# Minibinder variants at a helical site on a Clonostachys PARP domain

An exposed methionine, ringed by binder side chains, marks the site where a 64-residue minibinder is modelled against a PARP catalytic domain-containing protein from Clonostachys. All structures and binding effects described here are computed, and none is measured.

Target sequence: MGIKLRKLDRSDVRFQEHEQEFNRRWQHRGKYARVQEVFLARDISVSMSVRGIRFNRYRNGAPWMLLYHGTQRACYAGESGDSIHNCSNAECKFCSILKESFKISEAGSRNRHGMFGKGIYTTPIASKADNYAKNHHIRSQFHAIILCRVVCDKPQLMHQADHSLVAPSSDQYNCVTAVTKANGGSVEYPEIVVYRDDAIVPVGVILYTREGWAPRRQAPARGG

Starting binder sequence: MITKEELKKYILEQAKKKGFINAKKRKPTSKEKLFLDYIDEAAEDLLEVFPNDPEAAKKYIEKF

Modelled complex:
Amino acid sequence: MGIKLRKLDRSDVRFQEHEQEFNRRWQHRGKYARVQEVFLARDISVSMSVRGIRFNRYRNGAPWMLLYHGTQRACYAGESGDSIHNCSNAECKFCSILKESFKISEAGSRNRHGMFGKGIYTTPIASKADNYAKNHHIRSQFHAIILCRVVCDKPQLMHQADHSLVAPSSDQYNCVTAVTKANGGSVEYPEIVVYRDDAIVPVGVILYTREGWAPRRQAPARGG
Amino acid sequence: MITKEELKKYILEQAKKKGFINAKKRKPTSKEKLFLDYIDEAAEDLLEVFPNDPEAAKKYIEKF
Repeated sequence: MGIKLRKLDRSDVRFQEHEQEFNRRWQHRGKYARVQEVFLARDISVSMSVRGIRFNRYRNGAPWMLLYHGTQRACYAGESGDSIHNCSNAECKFCSILKESFKISEAGSRNRHGMFGKGIYTTPIASKADNYAKNHHIRSQFHAIILCRVVCDKPQLMHQADHSLVAPSSDQYNCVTAVTKANGGSVEYPEIVVYRDDAIVPVGVILYTREGWAPRRQAPARGG
Repeated sequence: MITKEELKKYILEQAKKKGFINAKKRKPTSKEKLFLDYIDEAAEDLLEVFPNDPEAAKKYIEKF
């Protein structure tokens, strides 16, 4: 069963808090984003779902961080109504994650973009997540990123890429993160990578626009 | 083995104890209605995760 996400009223303090955090974490110079909608799951709804139960069993009381995840969206989910209605298009990674949560088996399976191998990539930086929030073969003025709870309190710090990783180097770590260039590492922005399905759960969506951006003419549906 | 209906009852009892639902209110709030709508699905999901372990399911409900 998918995580049930409901649209927040703009006057809701939680909308305002997420909008402010998104804006504070937007680091593209000369590009502006405007939050249009915020969708959240209720804490009890997450905690009582299969994916939330598995997440809570794995974390076993350890703290989590609320992080962003950008991925491709091949539908118009989130653009109408009071809730998100997931599509059935296999190329829509956005809806797949909202229906079934994150899966390591799906991580990096079609390309080799990940600097730290086959894991689930998240970031505290909204503009970094925006780089991955691709509108795939749809004509929409909106972009969407996923809000996730992530168990990442025992990071292995990496100074250089390792594209072969499938796990941290030992069980003492529960995620991998890069040392940023500002701290002597090799990446511009922080990434936090987990290698277990139950280390992460989606809990929200931010739908936004980008100033000066417009969709291209709608492409034909992709062939099989 | 615990039935879905027995587990739903236990979820509701814990929700009342923890104040998620006002046991004395005749008409639930919008938030309470959403929670009540989820109880059926929650019981199914708990049985999926704990199919043969009713005590683990109950302990999970008590912890959150």

That methionine, target Met48, initially touches binder Ile11, Ala42, Tyr60 and Phe64. The binder's second helix runs past target Ile44, Val50 and Ile53, while Tyr60, on its third helix, hydrogen-bonds to target Asn56 and the backbone of Ser47. Every mutation is in the binder, and each variant is compared with the reference, the best design up to that point.

## The C-terminus and the second helix

The predicted binding verdict for Phe64Leu is no real change. Phenylalanine at the binder's C-terminus rests against target Ser47 and Met48, and leucine keeps both contacts while adding Ile44. Either hydrophobic side chain seems adequate in this background, and the starting design remains the reference.

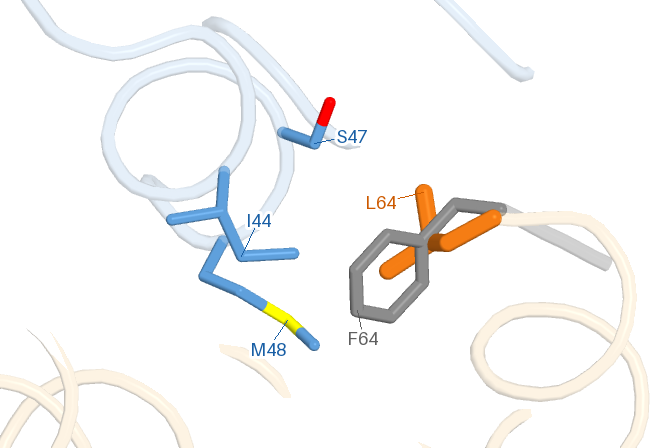
Phe64Leu beside target Ile44, Ser47 and Met48, with the old side chain in gray, the new one in orange and target residues in blue. Throughout, dashed lines are the polar contacts of just the one model drawn; the discussion ignores those that don't recur across predictions.

Tyr38Val/Phe50Trp, assessed against the reference, is predicted to bind better. On the second helix, position 38 trades tyrosine's contacts with target Lys4 and Ser45 for a nonpolar contact between valine and Ile44. In the following loop, tryptophan meets target Ile53 and Arg57 as phenylalanine did, but with a broader ring. Either mutation could be responsible, and both are carried forward.

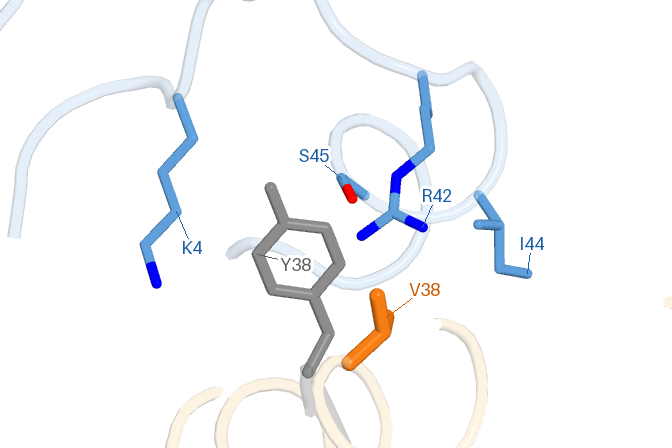
Tyr38Val with target Lys4, Arg42, Ile44 and Ser45.

The computed binding outcome for Glu41Tyr is a wash. The second-helix glutamate forms a salt bridge with target Lys4, whereas tyrosine lies against target Met1, and binder Tyr60 loses touch with target Met48. The new packing may offset what is lost. Glu41 stays.

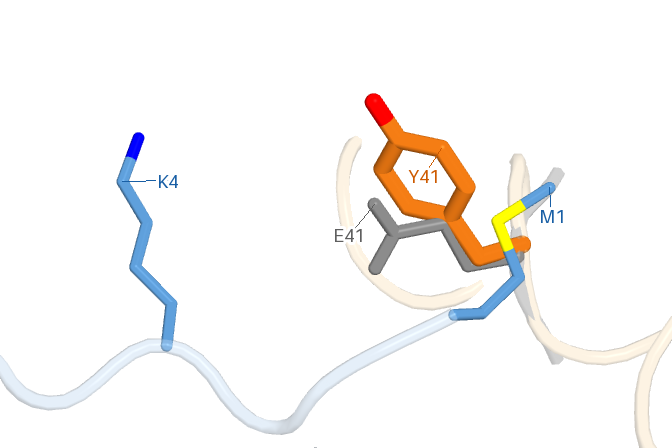
Glu41Tyr near target Met1 and Lys4.

## The face opposite target Val50 and Ile53

The Val49His variant looks like a far weaker binder than the reference in the model. Valine, at the end of the second helix, fits against target Val50, Ile53 and Arg57. With histidine, no reliable binding position emerges. A larger, polar ring probably suits this mostly nonpolar spot poorly, and the mutation is dropped.

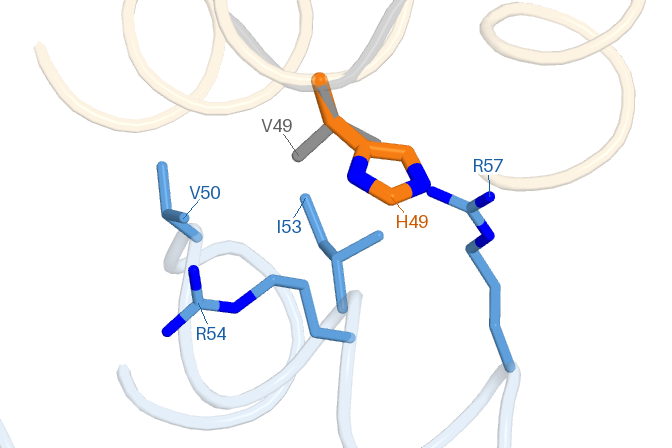
Val49His laid onto the earlier design's pose, with target Val50, Ile53, Arg54 and Arg57.

For Phe35Ile/Leu46Glu, the predicted binding outlook is strongly negative. In the reference, these second-helix residues cover two target isoleucines, Phe35 on Ile44 and Leu46 on Ile53. The variant cannot be placed with confidence. A charge facing Ile53 is a plausible cost, but so is the loss of the aromatic ring, and neither mutation is kept.

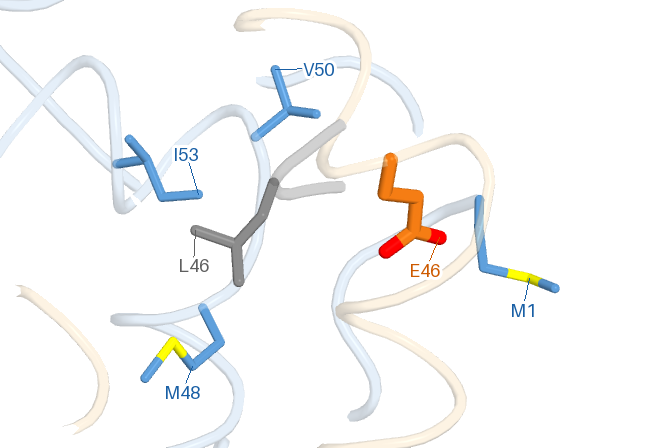
Leu46Glu laid onto the earlier design's pose, with target Met48, Val50 and Ile53.

The modelled verdict for Val49Leu is much weaker binding. Valine's contacts with target Val50, Ile53 and Arg57 again give way to an uncertain placement. Leucine is nonpolar, so polarity alone cannot explain both results here. Histidine and leucine are each larger than valine, which suggests limited room, and Val49 stays.

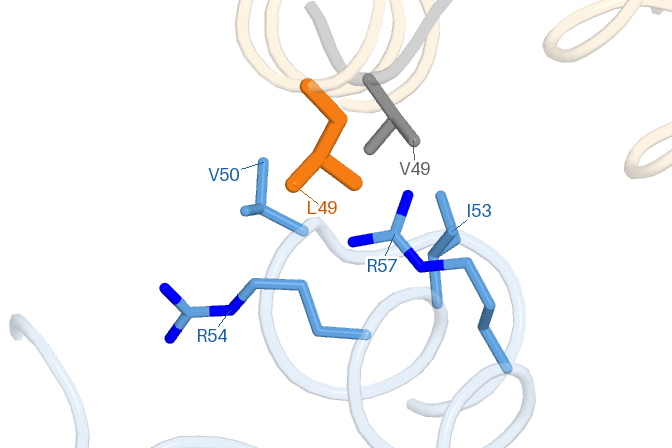
Val49Leu with target Val50, Ile53, Arg54 and Arg57.

Set against the reference, Val38Ile/Asp45Trp is predicted to bind worse. Beforehand, Val38 touches target Ile44, while Asp45, also on the second helix, lies against target Ser49 and Val50 and hydrogen-bonds to the Val50 backbone. The variant has no dependable pose. Both mutations add bulk and tryptophan gives up the carboxylate, but their effects cannot be separated. The reference is unchanged.

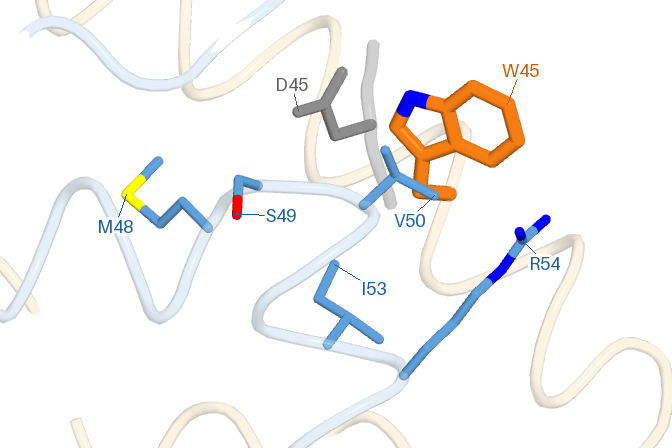
Asp45Trp with target Met48, Ser49, Val50, Ile53 and Arg54.

## Positions 64 and 45 around the target helices

The expected binding outcome for Phe64Leu, now alongside Val38 and Trp50, is a gain. Leucine keeps phenylalanine's contact with target Met48 but not that with Ser47. Also gone are binder Glu41's salt bridge to target Lys4, Asp45's hydrogen bond to target Val50 and Tyr60's contact with target Met48. These losses do not explain the gain, though the earlier neutral result suggests that background matters. Leu64 joins the reference.

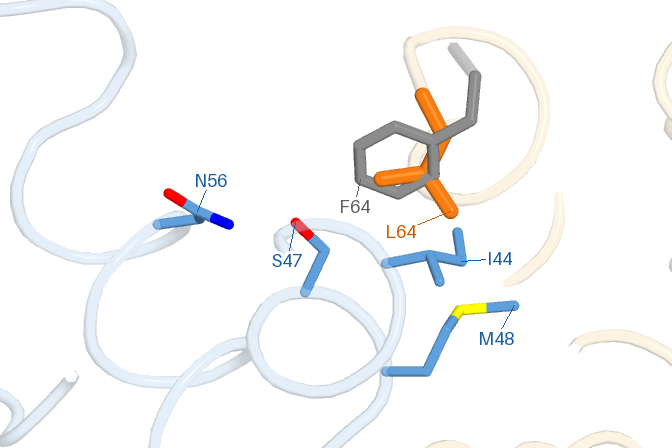
Phe64Leu with target Ile44, Ser47, Met48 and Asn56.

In the model, Asp45Glu looks like neither a better nor a worse binder than the reference. Aspartate touches target Ser49 and Val50, while the longer glutamate reaches Val50, Ile53 and Arg54, forming a salt bridge with the arginine. The binder shifts, bringing its Phe20 onto target Ile44 and its Val49 onto target Arg57, with a backbone hydrogen bond there. Binder Leu34 leaves target Arg42, and binder Glu48 and Val49 leave target Val50. The exchanges appear to cancel, and the mutation is not kept.

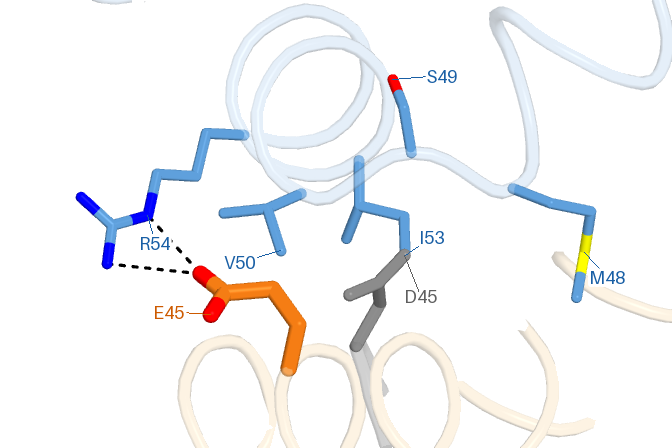
Asp45Glu with target Ser49, Val50, Ile53 and Arg54.

Asp45Val has a positive predicted binding outlook. Valine leaves target Ser49 and meets Val50, Ile53 and Arg54, as glutamate did. The binder shifts similarly, losing the same contacts, while Phe20 gains target Ile44, Val38 gains target Met48 and Val49 gains target Arg57. Since glutamate reaches the same residues without benefit, a compact nonpolar side chain probably suits this patch better than a charged one. Val45 is carried forward.

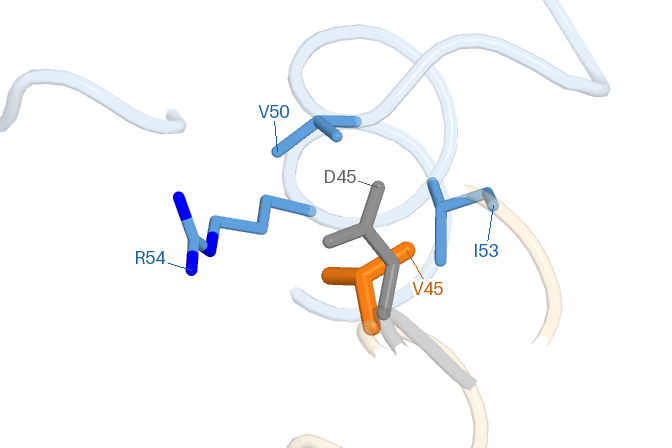
Asp45Val with target Val50, Ile53 and Arg54, the old binder laid onto the new pose.

## The surroundings of target Met48

The computed verdict for Val38Ile/Leu64Tyr is far weaker binding. In the reference, both positions touch target Met48, and Leu64 now also meets Ile44 and Ser47. The variant finds no trustworthy placement. Larger side chains may crowd the methionine, and tyrosine adds a hydroxyl to a largely nonpolar contact, but neither mutation can be singled out. Both are discarded.

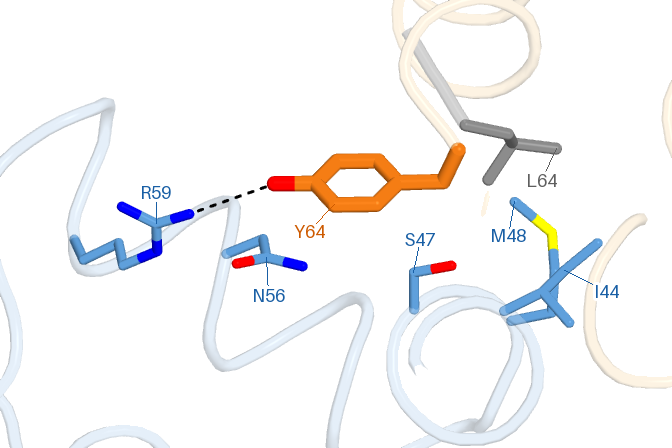
Leu64Tyr with target Ile44, Ser47, Met48, Asn56 and Arg59.

Compared with the reference, Glu41Leu is predicted to bind worse. Glutamate now lies against target Val50, whereas leucine makes no lasting contact, and binder Val45 loses target Arg54. Charge is apparently not essential, since tyrosine was tolerated earlier. Reach may matter more, as both glutamate and tyrosine touch the target. Glu41 is retained.

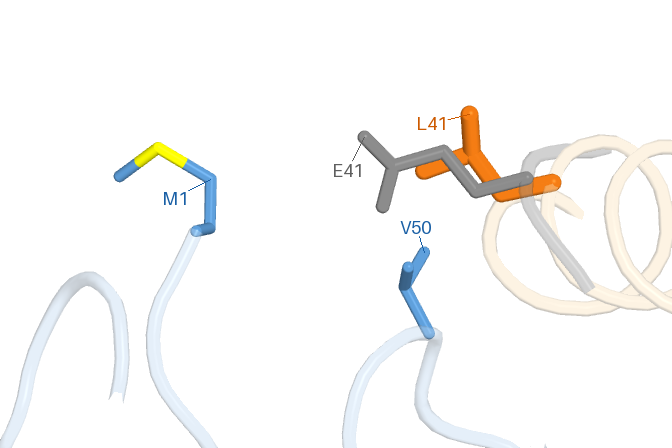
Glu41Leu near target Met1 and Val50.

The predicted binding outcome for Val38Ser is a gain. Valine sits against target Met48, while serine only grazes Met1 and Met48. Added contact therefore does not account for the result. A smaller side chain may let the second helix settle more comfortably, and Ser38 enters the reference.

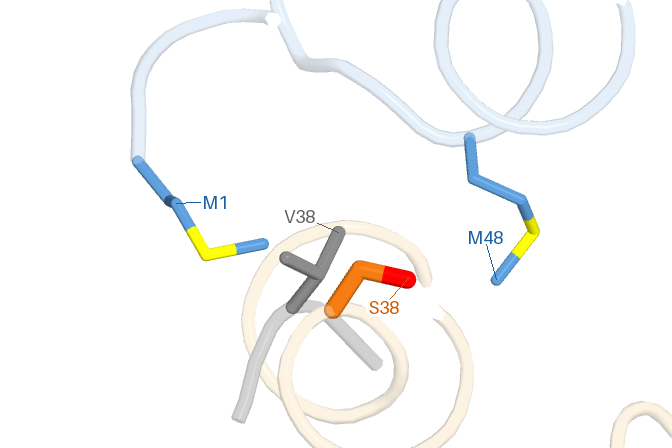
Val38Ser near target Met1 and Met48.

Ser38Tyr, which restores the starting residue, looks like a worse binder in the model. Serine's light touch gives way to contacts with target Met1, Ser45, Met48 and Ser49. That broader contact brings no benefit, consistent with a preference for little bulk here and with the poor predictions for both double mutants containing Ile38. Ser38 stays.

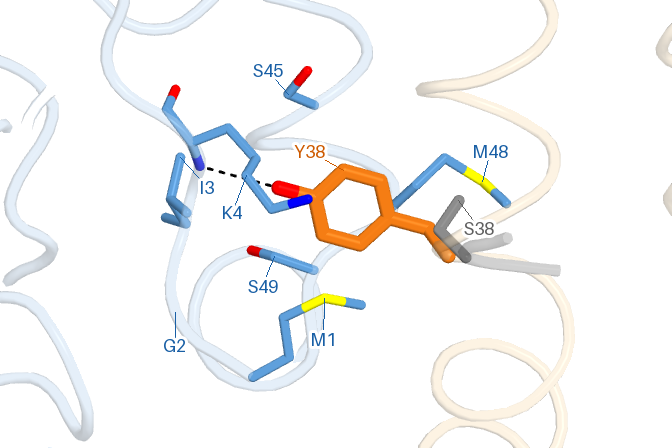
Ser38Tyr with target Met1, Lys4, Ser45, Met48 and Ser49.

## The third helix

For Ala57Arg, the computed binding outlook is positive. Neither alanine nor arginine at this third-helix position holds a contact with the target, although binder Ser38 now rests more firmly on target Met48. Any effect is presumably indirect, and the contacts leave its cause unclear. The mutation is kept.

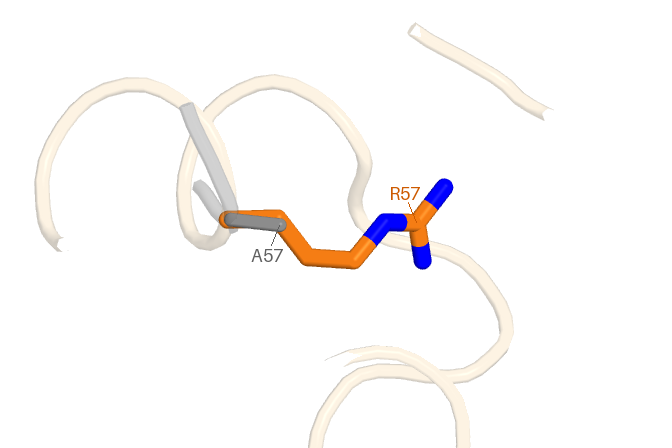
Ala57Arg, with no target residue close enough to be drawn.

## The resulting interface

The best design overall carries Tyr38Ser/Asp45Val/Phe50Trp/Ala57Arg/Phe64Leu. It is predicted to bind far better than the starting design, and its interface is modelled with confidence.

Final binder sequence: MITKEELKKYILEQAKKKGFINAKKRKPTSKEKLFLDSIDEAAEVLLEVWPNDPEARKKYIEKL

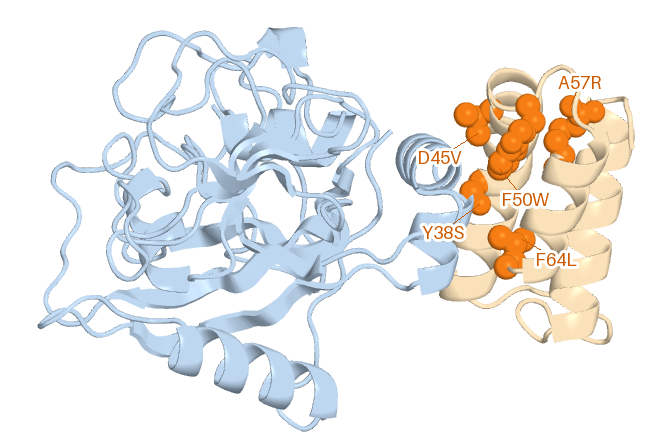
The final complex, with the target in pale blue, the binder in pale orange and side chains that differ from the start as orange spheres.

The predictions favor a closely fitted, mostly nonpolar face. Binder Ile11, Phe35, Ala42 and Leu64 surround target Met48, with Phe20, Phe35 and Leu64 covering target Ile44. Binder Val45 and Leu46 meet target Ile53, while Val49 and Trp50 lie against target Arg57. Polar links include binder Tyr60's hydrogen bonds to target Ser47 and Asn56, Val49's backbone hydrogen bond to target Arg57 and Glu48's salt bridge to target Arg54. Tyr60 and Glu48 are never varied, so their importance is untested.

On the binder, the model prefers a small residue at 38, valine at 45 and 49, and, in the later background, leucine at 64. Position 41 appears to need enough reach to touch the target. Arginine at 57 is favored without direct contact, and tryptophan at 50 is supported only as part of a pair.

The main thing to avoid, according to the predictions, is extra bulk at 38 or 49. Tryptophan at 45, tyrosine at 64, isoleucine at 35 and glutamate at 46 are also suspect, though each appears only in a double mutant. More contacts or a new salt bridge do not by themselves improve predicted binding at this site.